The target is a protein from Prunus annotated as transient receptor potential cation channel subfamily A member 1-like, possibly a single domain of it: MEPSLHEAARSGDVGFLRRMKDGDVSIDLLLQKTPKGNNTLHVAAEFKQIEFFKELDDQSSLFWATNEKGGTPLHVAARGGCDQVVKFLIEHTKKMLHVQEADEESRSTDSEAHKQLLQMTNLQ

The starting design is an 82-residue minibinder: MKTKKEQALEKFIEEQKNAHKHVMKFVEEEVEKAKKNPGNKKAVKESKKKIKLILPILLDIQKFIKKNFLDDYKEIEEEEKQ

Predicted structure:
Amino acid sequence: MEPSLHEAARSGDVGFLRRMKDGDVSIDLLLQKTPKGNNTLHVAAEFKQIEFFKELDDQSSLFWATNEKGGTPLHVAARGGCDQVVKFLIEHTKKMLHVQEADEESRSTDSEAHKQLLQMTNLQ
Amino acid sequence: MKTKKEQALEKFIEEQKNAHKHVMKFVEEEVEKAKKNPGNKKAVKESKKKIKLILPILLDIQKFIKKNFLDDYKEIEEEEKQ
Repeated sequence: MEPSLHEAARSGDVGFLRRMKDGDVSIDLLLQKTPKGNNTLHVAAEFKQIEFFKELDDQSSLFWATNEKGGTPLHVAARGGCDQVVKFLIEHTKKMLHVQEADEESRSTDSEAHKQLLQMTNLQ
Repeated sequence: MKTKKEQALEKFIEEQKNAHKHVMKFVEEEVEKAKKNPGNKKAVKESKKKIKLILPILLDIQKFIKKNFLDDYKEIEEEEKQ
């Protein structure tokens, strides 16, 4: 992962993210992972940076990615005890359920996210 | 001095406690919403649906924490054999 992105996630520097959206910094940096397979949201979860999640709310693939240990950003946040990040990620999960139900005829481009949502809805 | 095994167990216990406390907080919030509107059957049904979605999330997180602990413990045992 590019050191500037890692530091932005660790410190909660949303200004860095906004420069990406403005085109000043490449948005493709969000595809980068650490050696342990952590994306920028895994790092933000570890360091309890709620504003990073709010800024990247439109990047659904980052929210469902698993690291080398098989953990999503939600797993990392929950084990570390960050109430605000856990709450946001649970609410984000509920939002994705409503979107998937509305887009049922659409292409399955996010198969891992869709699979997680189906698993969560199969429990009665 | 704590051993590597003792450190792994303490981490596991702390992580499970954190997951339970913070996710169950949302279950408690939904229970309180239902208690405030007991005659509103639609609101009570909606709260029950949200609880049904939240509880599997907690179980999945606890499974993840348990697997990581077991993997860590196995690595420590392999190191001690060498």

The site is mostly helical. At one end, the target's K69, G70 and G71 form a loop beside H75. The middle holds A78, R79, G81 and D83, and a helix carrying V86, I90, K94 and L97 continues from there. The binder meets this surface with two helices, the first presenting N18, H22, K25 and F26, the second L53, D60, I61, F64 and I65.

Each mutant is made from the running best binder and compared with it. All structures and effects here come from computation, with none measured in an experiment.

## Glutamate at 64

What does F64E do? It brings a large predicted loss. The binder's F64 rests against target K69, G70, G71 and H75, and with glutamate there the model finds no reliable pose. Glycines leave their backbone exposed, which probably suits a flat ring better than a charged group.

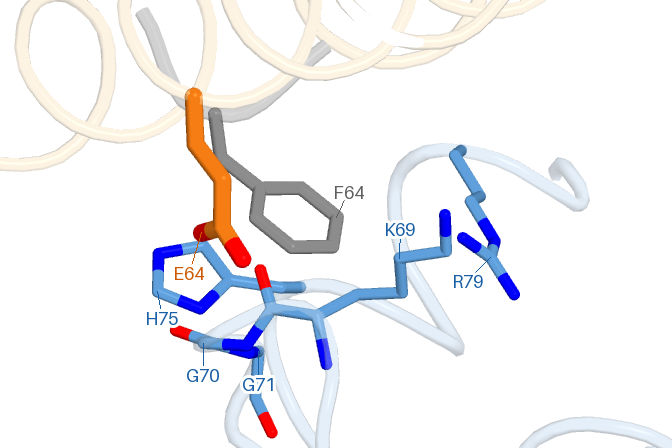
F64E beside target K69, G70, G71 and H75, with the old side chain gray, the new one orange and target residues blue. Here and below, any dashes link polar atoms that lie close in one sampled model; only those that persist from model to model count as bonds in the text.

## Polar side chains on both helices

How does V23N+L53D+D60E+F64Y fare? The predicted effect is strongly negative, and the binder's placement becomes uncertain. Originally L53 touches target L97, D60 hydrogen-bonds to target H75, and V23 grazes target V86 and I90. Making hydrophobic contacts polar may be costly, but no single change can be blamed.

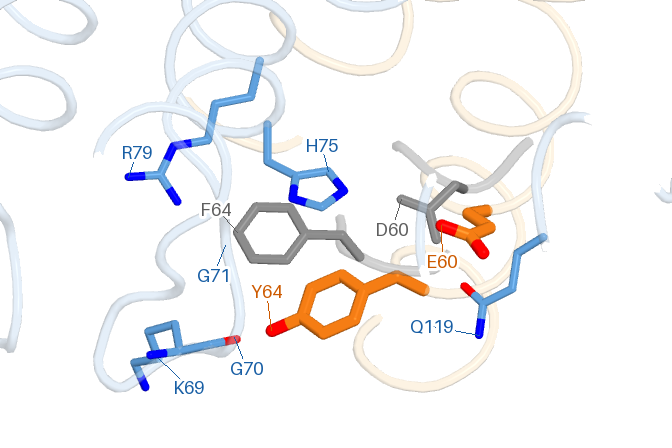
F64Y and D60E near the target's K69–G71 loop and H75.

## Changes around 22 and 56

What comes of A19E+H22L+K52G+P56S? A large predicted loss, with no dependable pose. H22 gives up its hydrogen bond to target D83, while A19, close to target A78, becomes larger and charged. K52 and P56 have no steady partners, though glycine could loosen the helix. These effects cannot be separated.

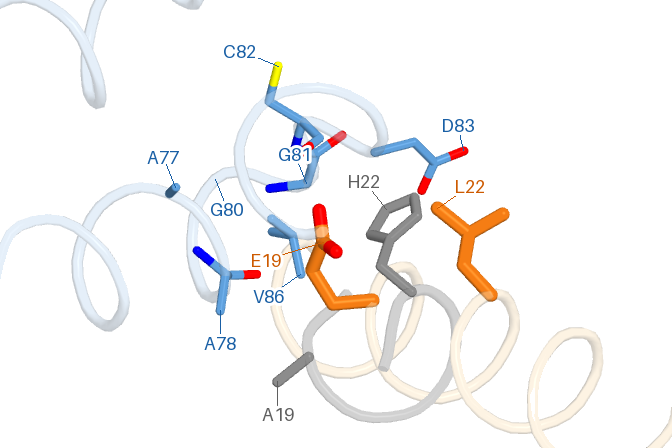
H22L and A19E with target A78, G81, D83 and V86.

## Replacing two phenylalanines

And E15D+F26G+K50Q+F64L? The predicted effect is negative, and no clear binding arrangement emerges. F26 normally lies against target K87 and I90, and E15 against target R79. Removing the rings at both 26 and 64 is a plausible cause, although the other changes may contribute.

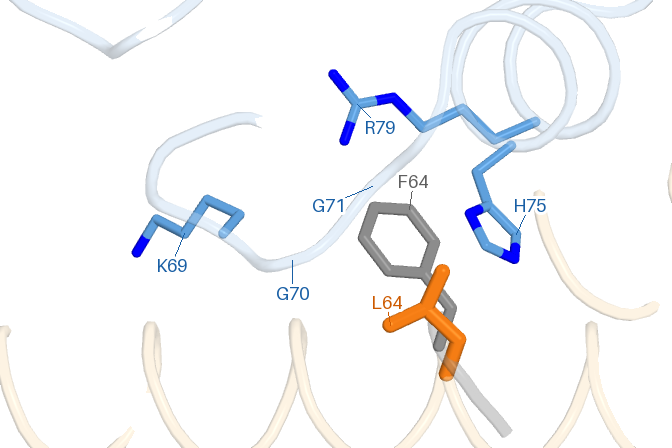
F64L beside target K69, G70, G71 and H75.

## A shorter acid at 30

Does E30D matter? It gives a predicted gain and becomes the running best. Neither side chain touches the target steadily, so local contacts do not explain this. The pose shifts, however: binder A19 gains a backbone hydrogen bond with target A78, K25 settles against target D83, and I54 meets target I90. The benefit may be indirect.

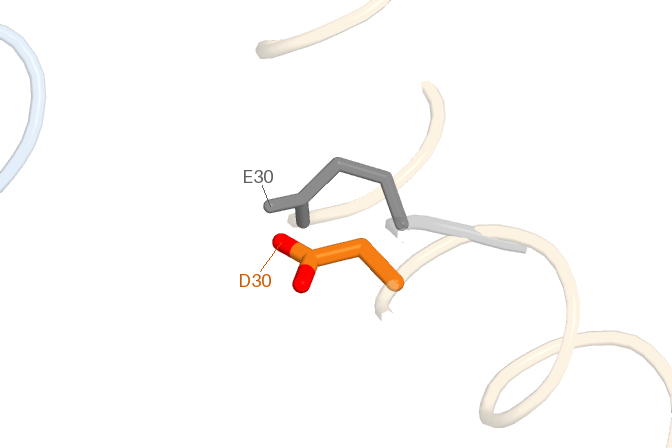
E30D, with the old binder overlaid on the new pose and no target residue close enough to draw.

## Alanine at 64

What happens with F64A? The predicted loss is large, and the binder cannot be placed reliably. Alanine adds no charge, so the likely problem is the missing ring: a methyl group cannot span the target's K69–G71 loop and H75.

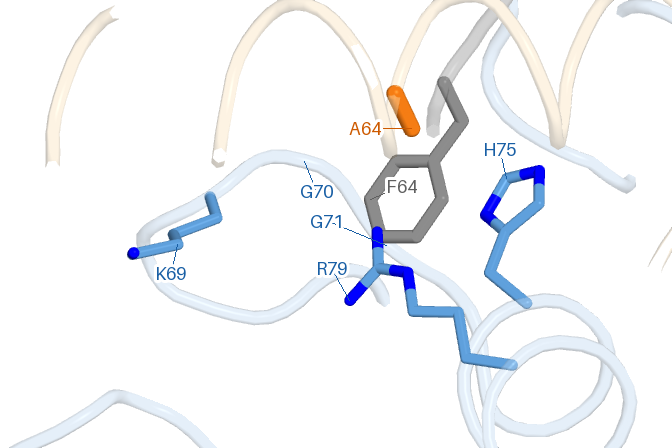
F64A with target K69, G70, G71 and H75.

## Lysine at 61

How does the interface respond to I61K? With a large predicted loss. I61 sits against target L74, H75 and A78, whereas the lysine mutant has no convincing pose. Burying a charge in this largely nonpolar patch probably costs hydration without supplying an acidic partner.

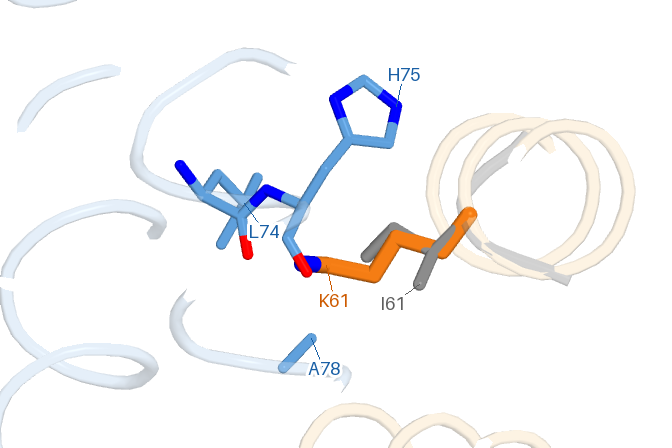
I61K facing target L74, H75 and A78.

## Changes around 25 and 26

What about E15D+K25D+F26L+E46W? The predicted effect is strongly negative, leaving the pose unresolved. In the running best, E15 and K25 form salt bridges with target R79 and D83, F26 touches target I90 and E91, and E46 has no steady partner. K25D would put two acids together, one of several possible causes.

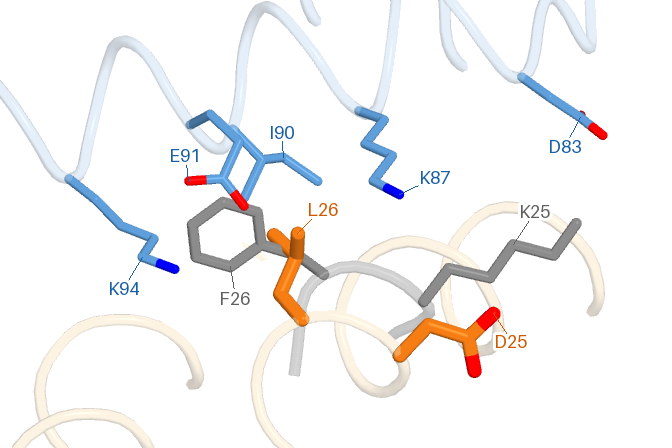
F26L and K25D near target D83, K87, I90 and E91.

## Glutamine at 64

Where does F64Q lead? To a large predicted loss. Glutamine hydrogen-bonds to the backbone of target K69 and still touches H75, but no longer covers G70 and G71. The shifted binder gains contacts elsewhere, including a salt bridge from its D72 to target K69, while I61 leaves target L74. The new polar contacts apparently cannot replace the ring's broad packing.

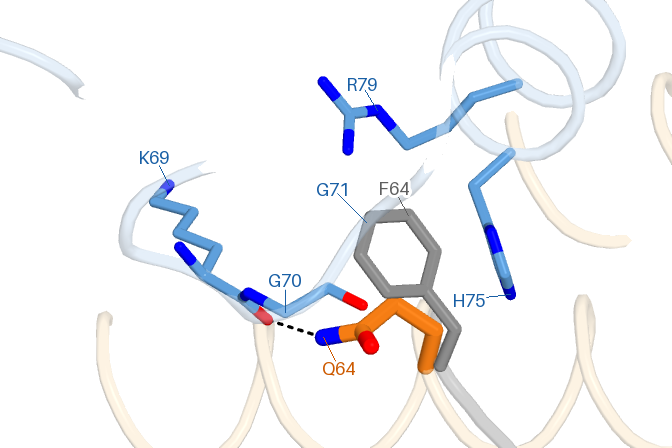
F64Q alongside target K69, G70, G71 and H75.

## Lysine at 56

What is the effect of P56K? It is strongly negative in the prediction. P56 has no steady contact, and lysine only brushes target L123. As the pose moves, binder K25, F26 and I61 lose packing against target D83, E91 and L74, respectively. Replacing proline may reshape the helix, though the cause is uncertain.

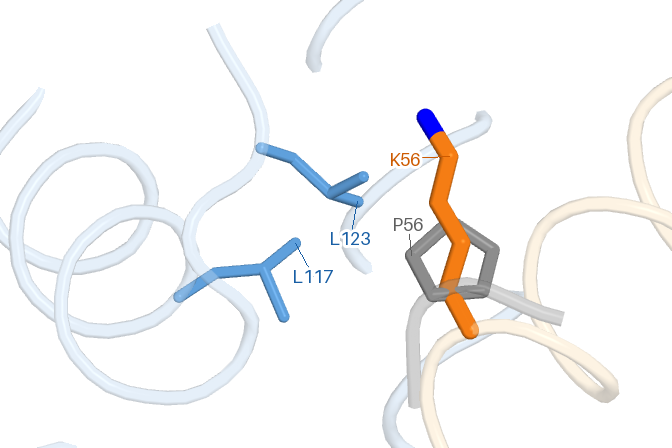
P56K near target L117 and L123.

## Lysine at 22

How does H22K turn out? It is a large predicted loss. H22 touches target G81 and D83 and hydrogen-bonds to both. Lysine might seem a natural partner for that aspartate, yet no trustworthy pose results. A long, charged side chain may fit poorly so near the target's backbone.

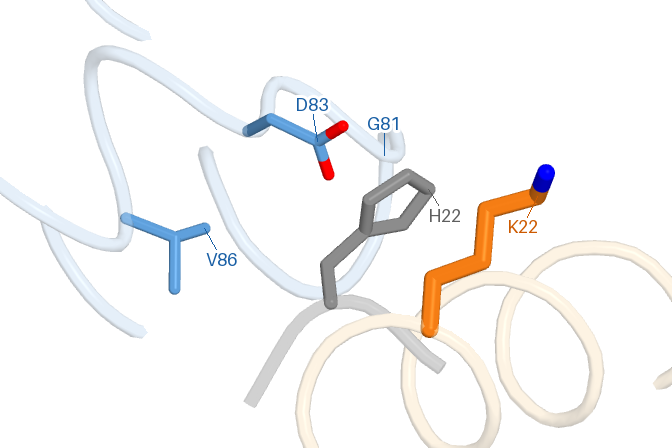
H22K with target G81, D83 and V86.

## Valine at 22

And H22V? This is a large predicted gain, and the mutant becomes the running best. Valine gives up histidine's hydrogen bonds, keeps contact with target G81 and D83, and adds A78 and V86. A compact hydrophobic fit seems worth more here than those bonds, which must compete with water.

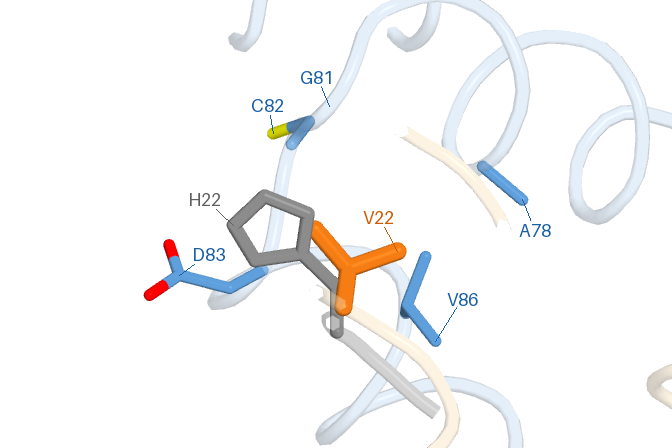
H22V among target A78, G81, D83 and V86.

## Isoleucine at 64

What does F64I bring? A predicted loss. Isoleucine retains the contact with target H75 but loses K69, G70 and G71, and binder K11 now lies near the similarly charged target R79. Hydrophobicity alone seems insufficient without phenylalanine's reach and flat face.

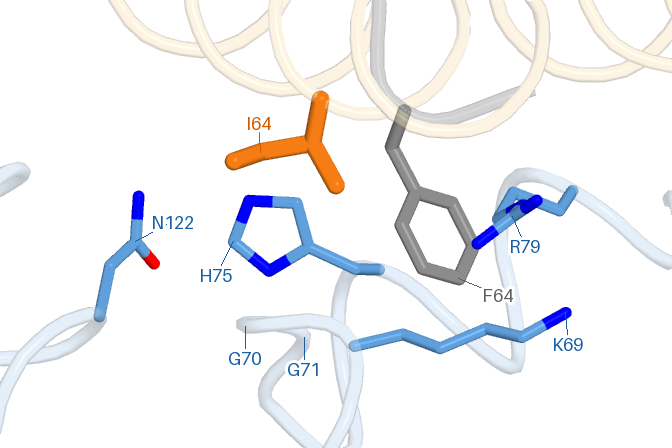
F64I beside the target's K69–G71 loop, H75 and R79.

## Changes from 12 to 65

What follows from F12Y+K50N+P56K+I65L? The predicted effect is positive, and all four changes enter the running best. N50 rests against target K94, where K50 had put like charges together. L65 keeps the contact with target R79, while Y12 and K56 have no steady partners.

In the shifted pose, D30 forms a salt bridge with target K94, F26 trades target E91 for V86 and K87, and V22 loses target A78 and G81. Relief of repulsion is a plausible explanation, but no mutant isolates it. P56K was a large predicted loss alone in an earlier background, so its presence here does not show that it helps.

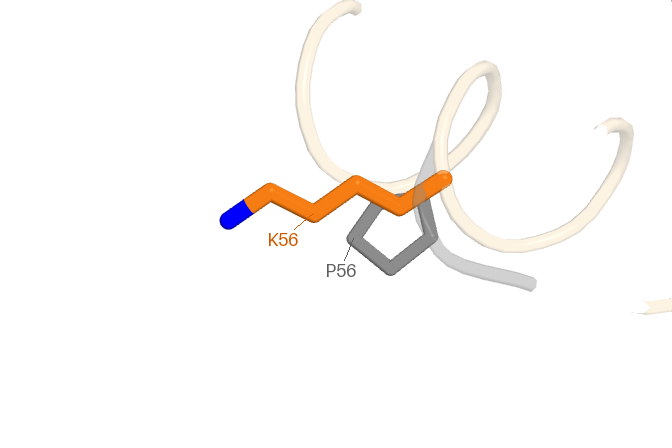
P56K, with the old binder overlaid on the new pose and no target residue close enough to draw.

## Changes around 50 and 54

How does H20S+N50Y+I51K+I54D compare? It gives a predicted loss. Y50 keeps target K94 and adds packing and a hydrogen bond with target H98. Position 54 exchanges packing on target I90 for a salt bridge with K94, and binder I57 moves onto target I90. Positions 20 and 51 stay out of contact. An acid beside a hydrophobic patch may outweigh the new bonds, though that change is not tested alone.

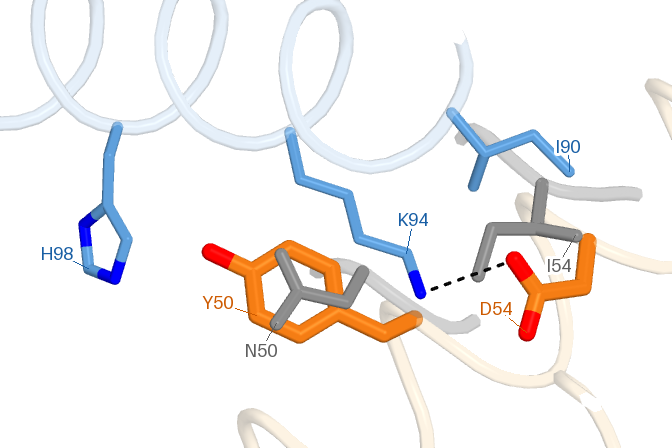
N50Y and I54D with target I90, K94 and H98.

## Aspartate at 19

What does A19D do? Its predicted effect is strongly negative. A19 nestles against target A78, close enough for their backbones to hydrogen-bond. With aspartate, the pose shifts and only a glancing contact remains. That close approach probably needs a small, uncharged side chain.

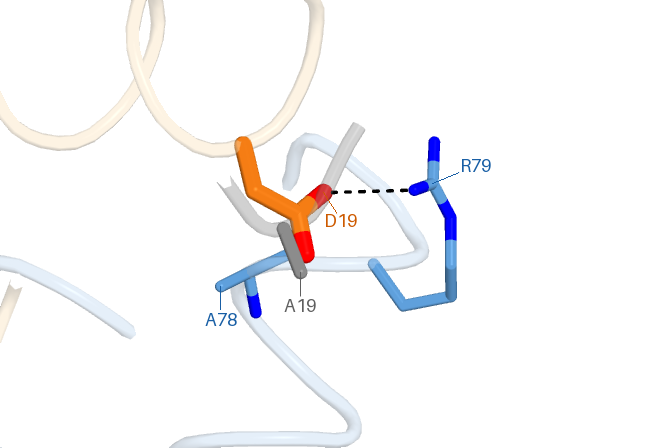
A19D next to target A78 and R79.

## Changes at 25 and along the second helix

What results from K25A+V44T+I61V+L65M? A predicted loss. V61 still touches target H75 and A78, M65 still touches target R79, and position 44 remains uninvolved. However, A25 cannot form the salt bridge to target D83, and binder N18 loses its hydrogen bond to the backbone of target R79. Either could contribute.

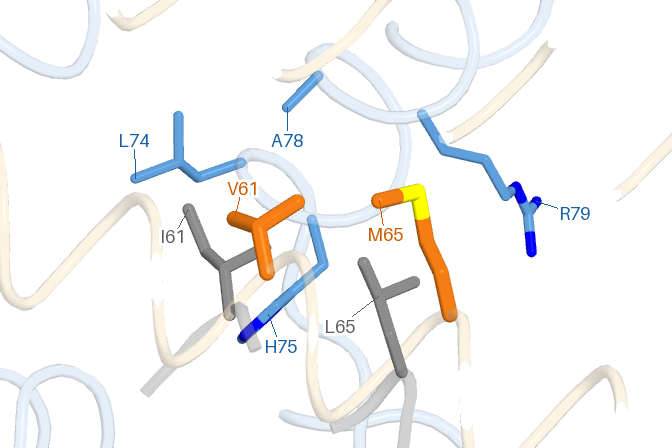
I61V and L65M with target L74, H75, A78 and R79.

## Serine at 30

Does D30S make a difference? The predicted effect is about neutral, and the running best keeps D30. The salt bridge to target K94 disappears, as does I54's contact with target I90. In apparent compensation, the shifted pose lets N50 hydrogen-bond to target K94, brings V22 and D60 against target G81 and M120, and separates binder K33 from target K94.

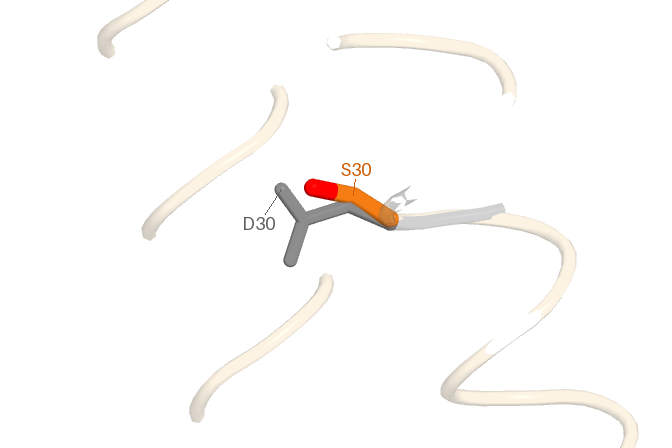
D30S, with the old binder overlaid on the new pose and no target residue close enough to draw.

## Larger side chains on both helices

What about N18F+K49R+N50H+L55F? The predicted loss is large. F18 touches target A78, G81 and D83 but lacks asparagine's hydrogen bond to the backbone of target R79. Binder A19 also loses its packing and backbone bond with target A78. R49 preserves the salt bridge to target E101, H50 adds a hydrogen bond to target H98, and F55 has no steady partner. Disruption around position 18 looks the likeliest cause, though it is not isolated.

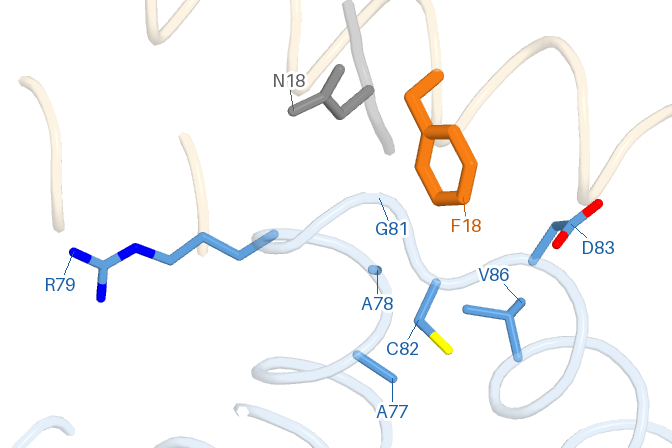
N18F near target A78, R79, G81 and D83.

## What the predictions favor

The best design overall carries F12Y+H22V+E30D+K50N+P56K+I65L. It shows a large predicted gain over the start, with a confidently modelled interface.

Its sequence is: MKTKKEQALEKYIEEQKNAHKVVMKFVEEDVEKAKKNPGNKKAVKESKKNIKLILKILLDIQKFLKKNFLDDYKEIEEEEKQ

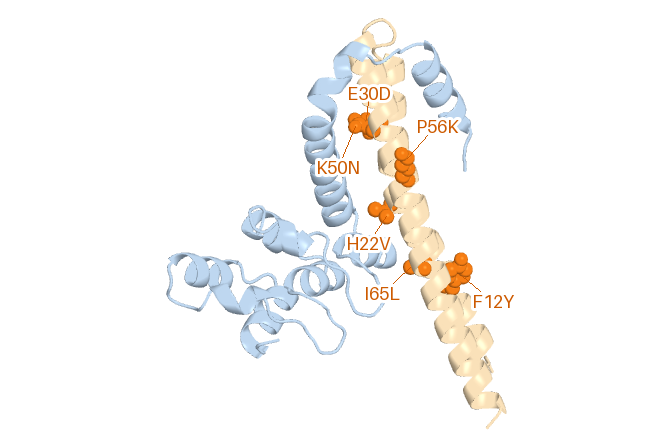
The final complex, with the target pale blue, the binder pale orange and side chains that differ from the start as orange spheres.

The predictions favor close, mostly nonpolar packing, with the clearest evidence at four binder positions. Phenylalanine at 64 covers the target's glycine loop and H75. Isoleucine at 61 meets target H75 and A78. Valine at 22 fits against target D83 and V86, and alanine at 19 lets the backbone approach target A78.

Less direct evidence, from combined changes, supports keeping N18 for its bond to the target backbone, K25 opposite target D83, and hydrophobic F26, L53 and I54 along the target helix from V86 to L97. A neutral residue at binder position 50 may suit target K94, while the salt bridge from binder D30 appears dispensable.

The changes to avoid, by these predictions, are removing the ring at 64, placing lysine at 22 or 61, and putting an acid at 19. Extra hydrogen bonds or salt bridges are unlikely to pay on this target when they cost close packing.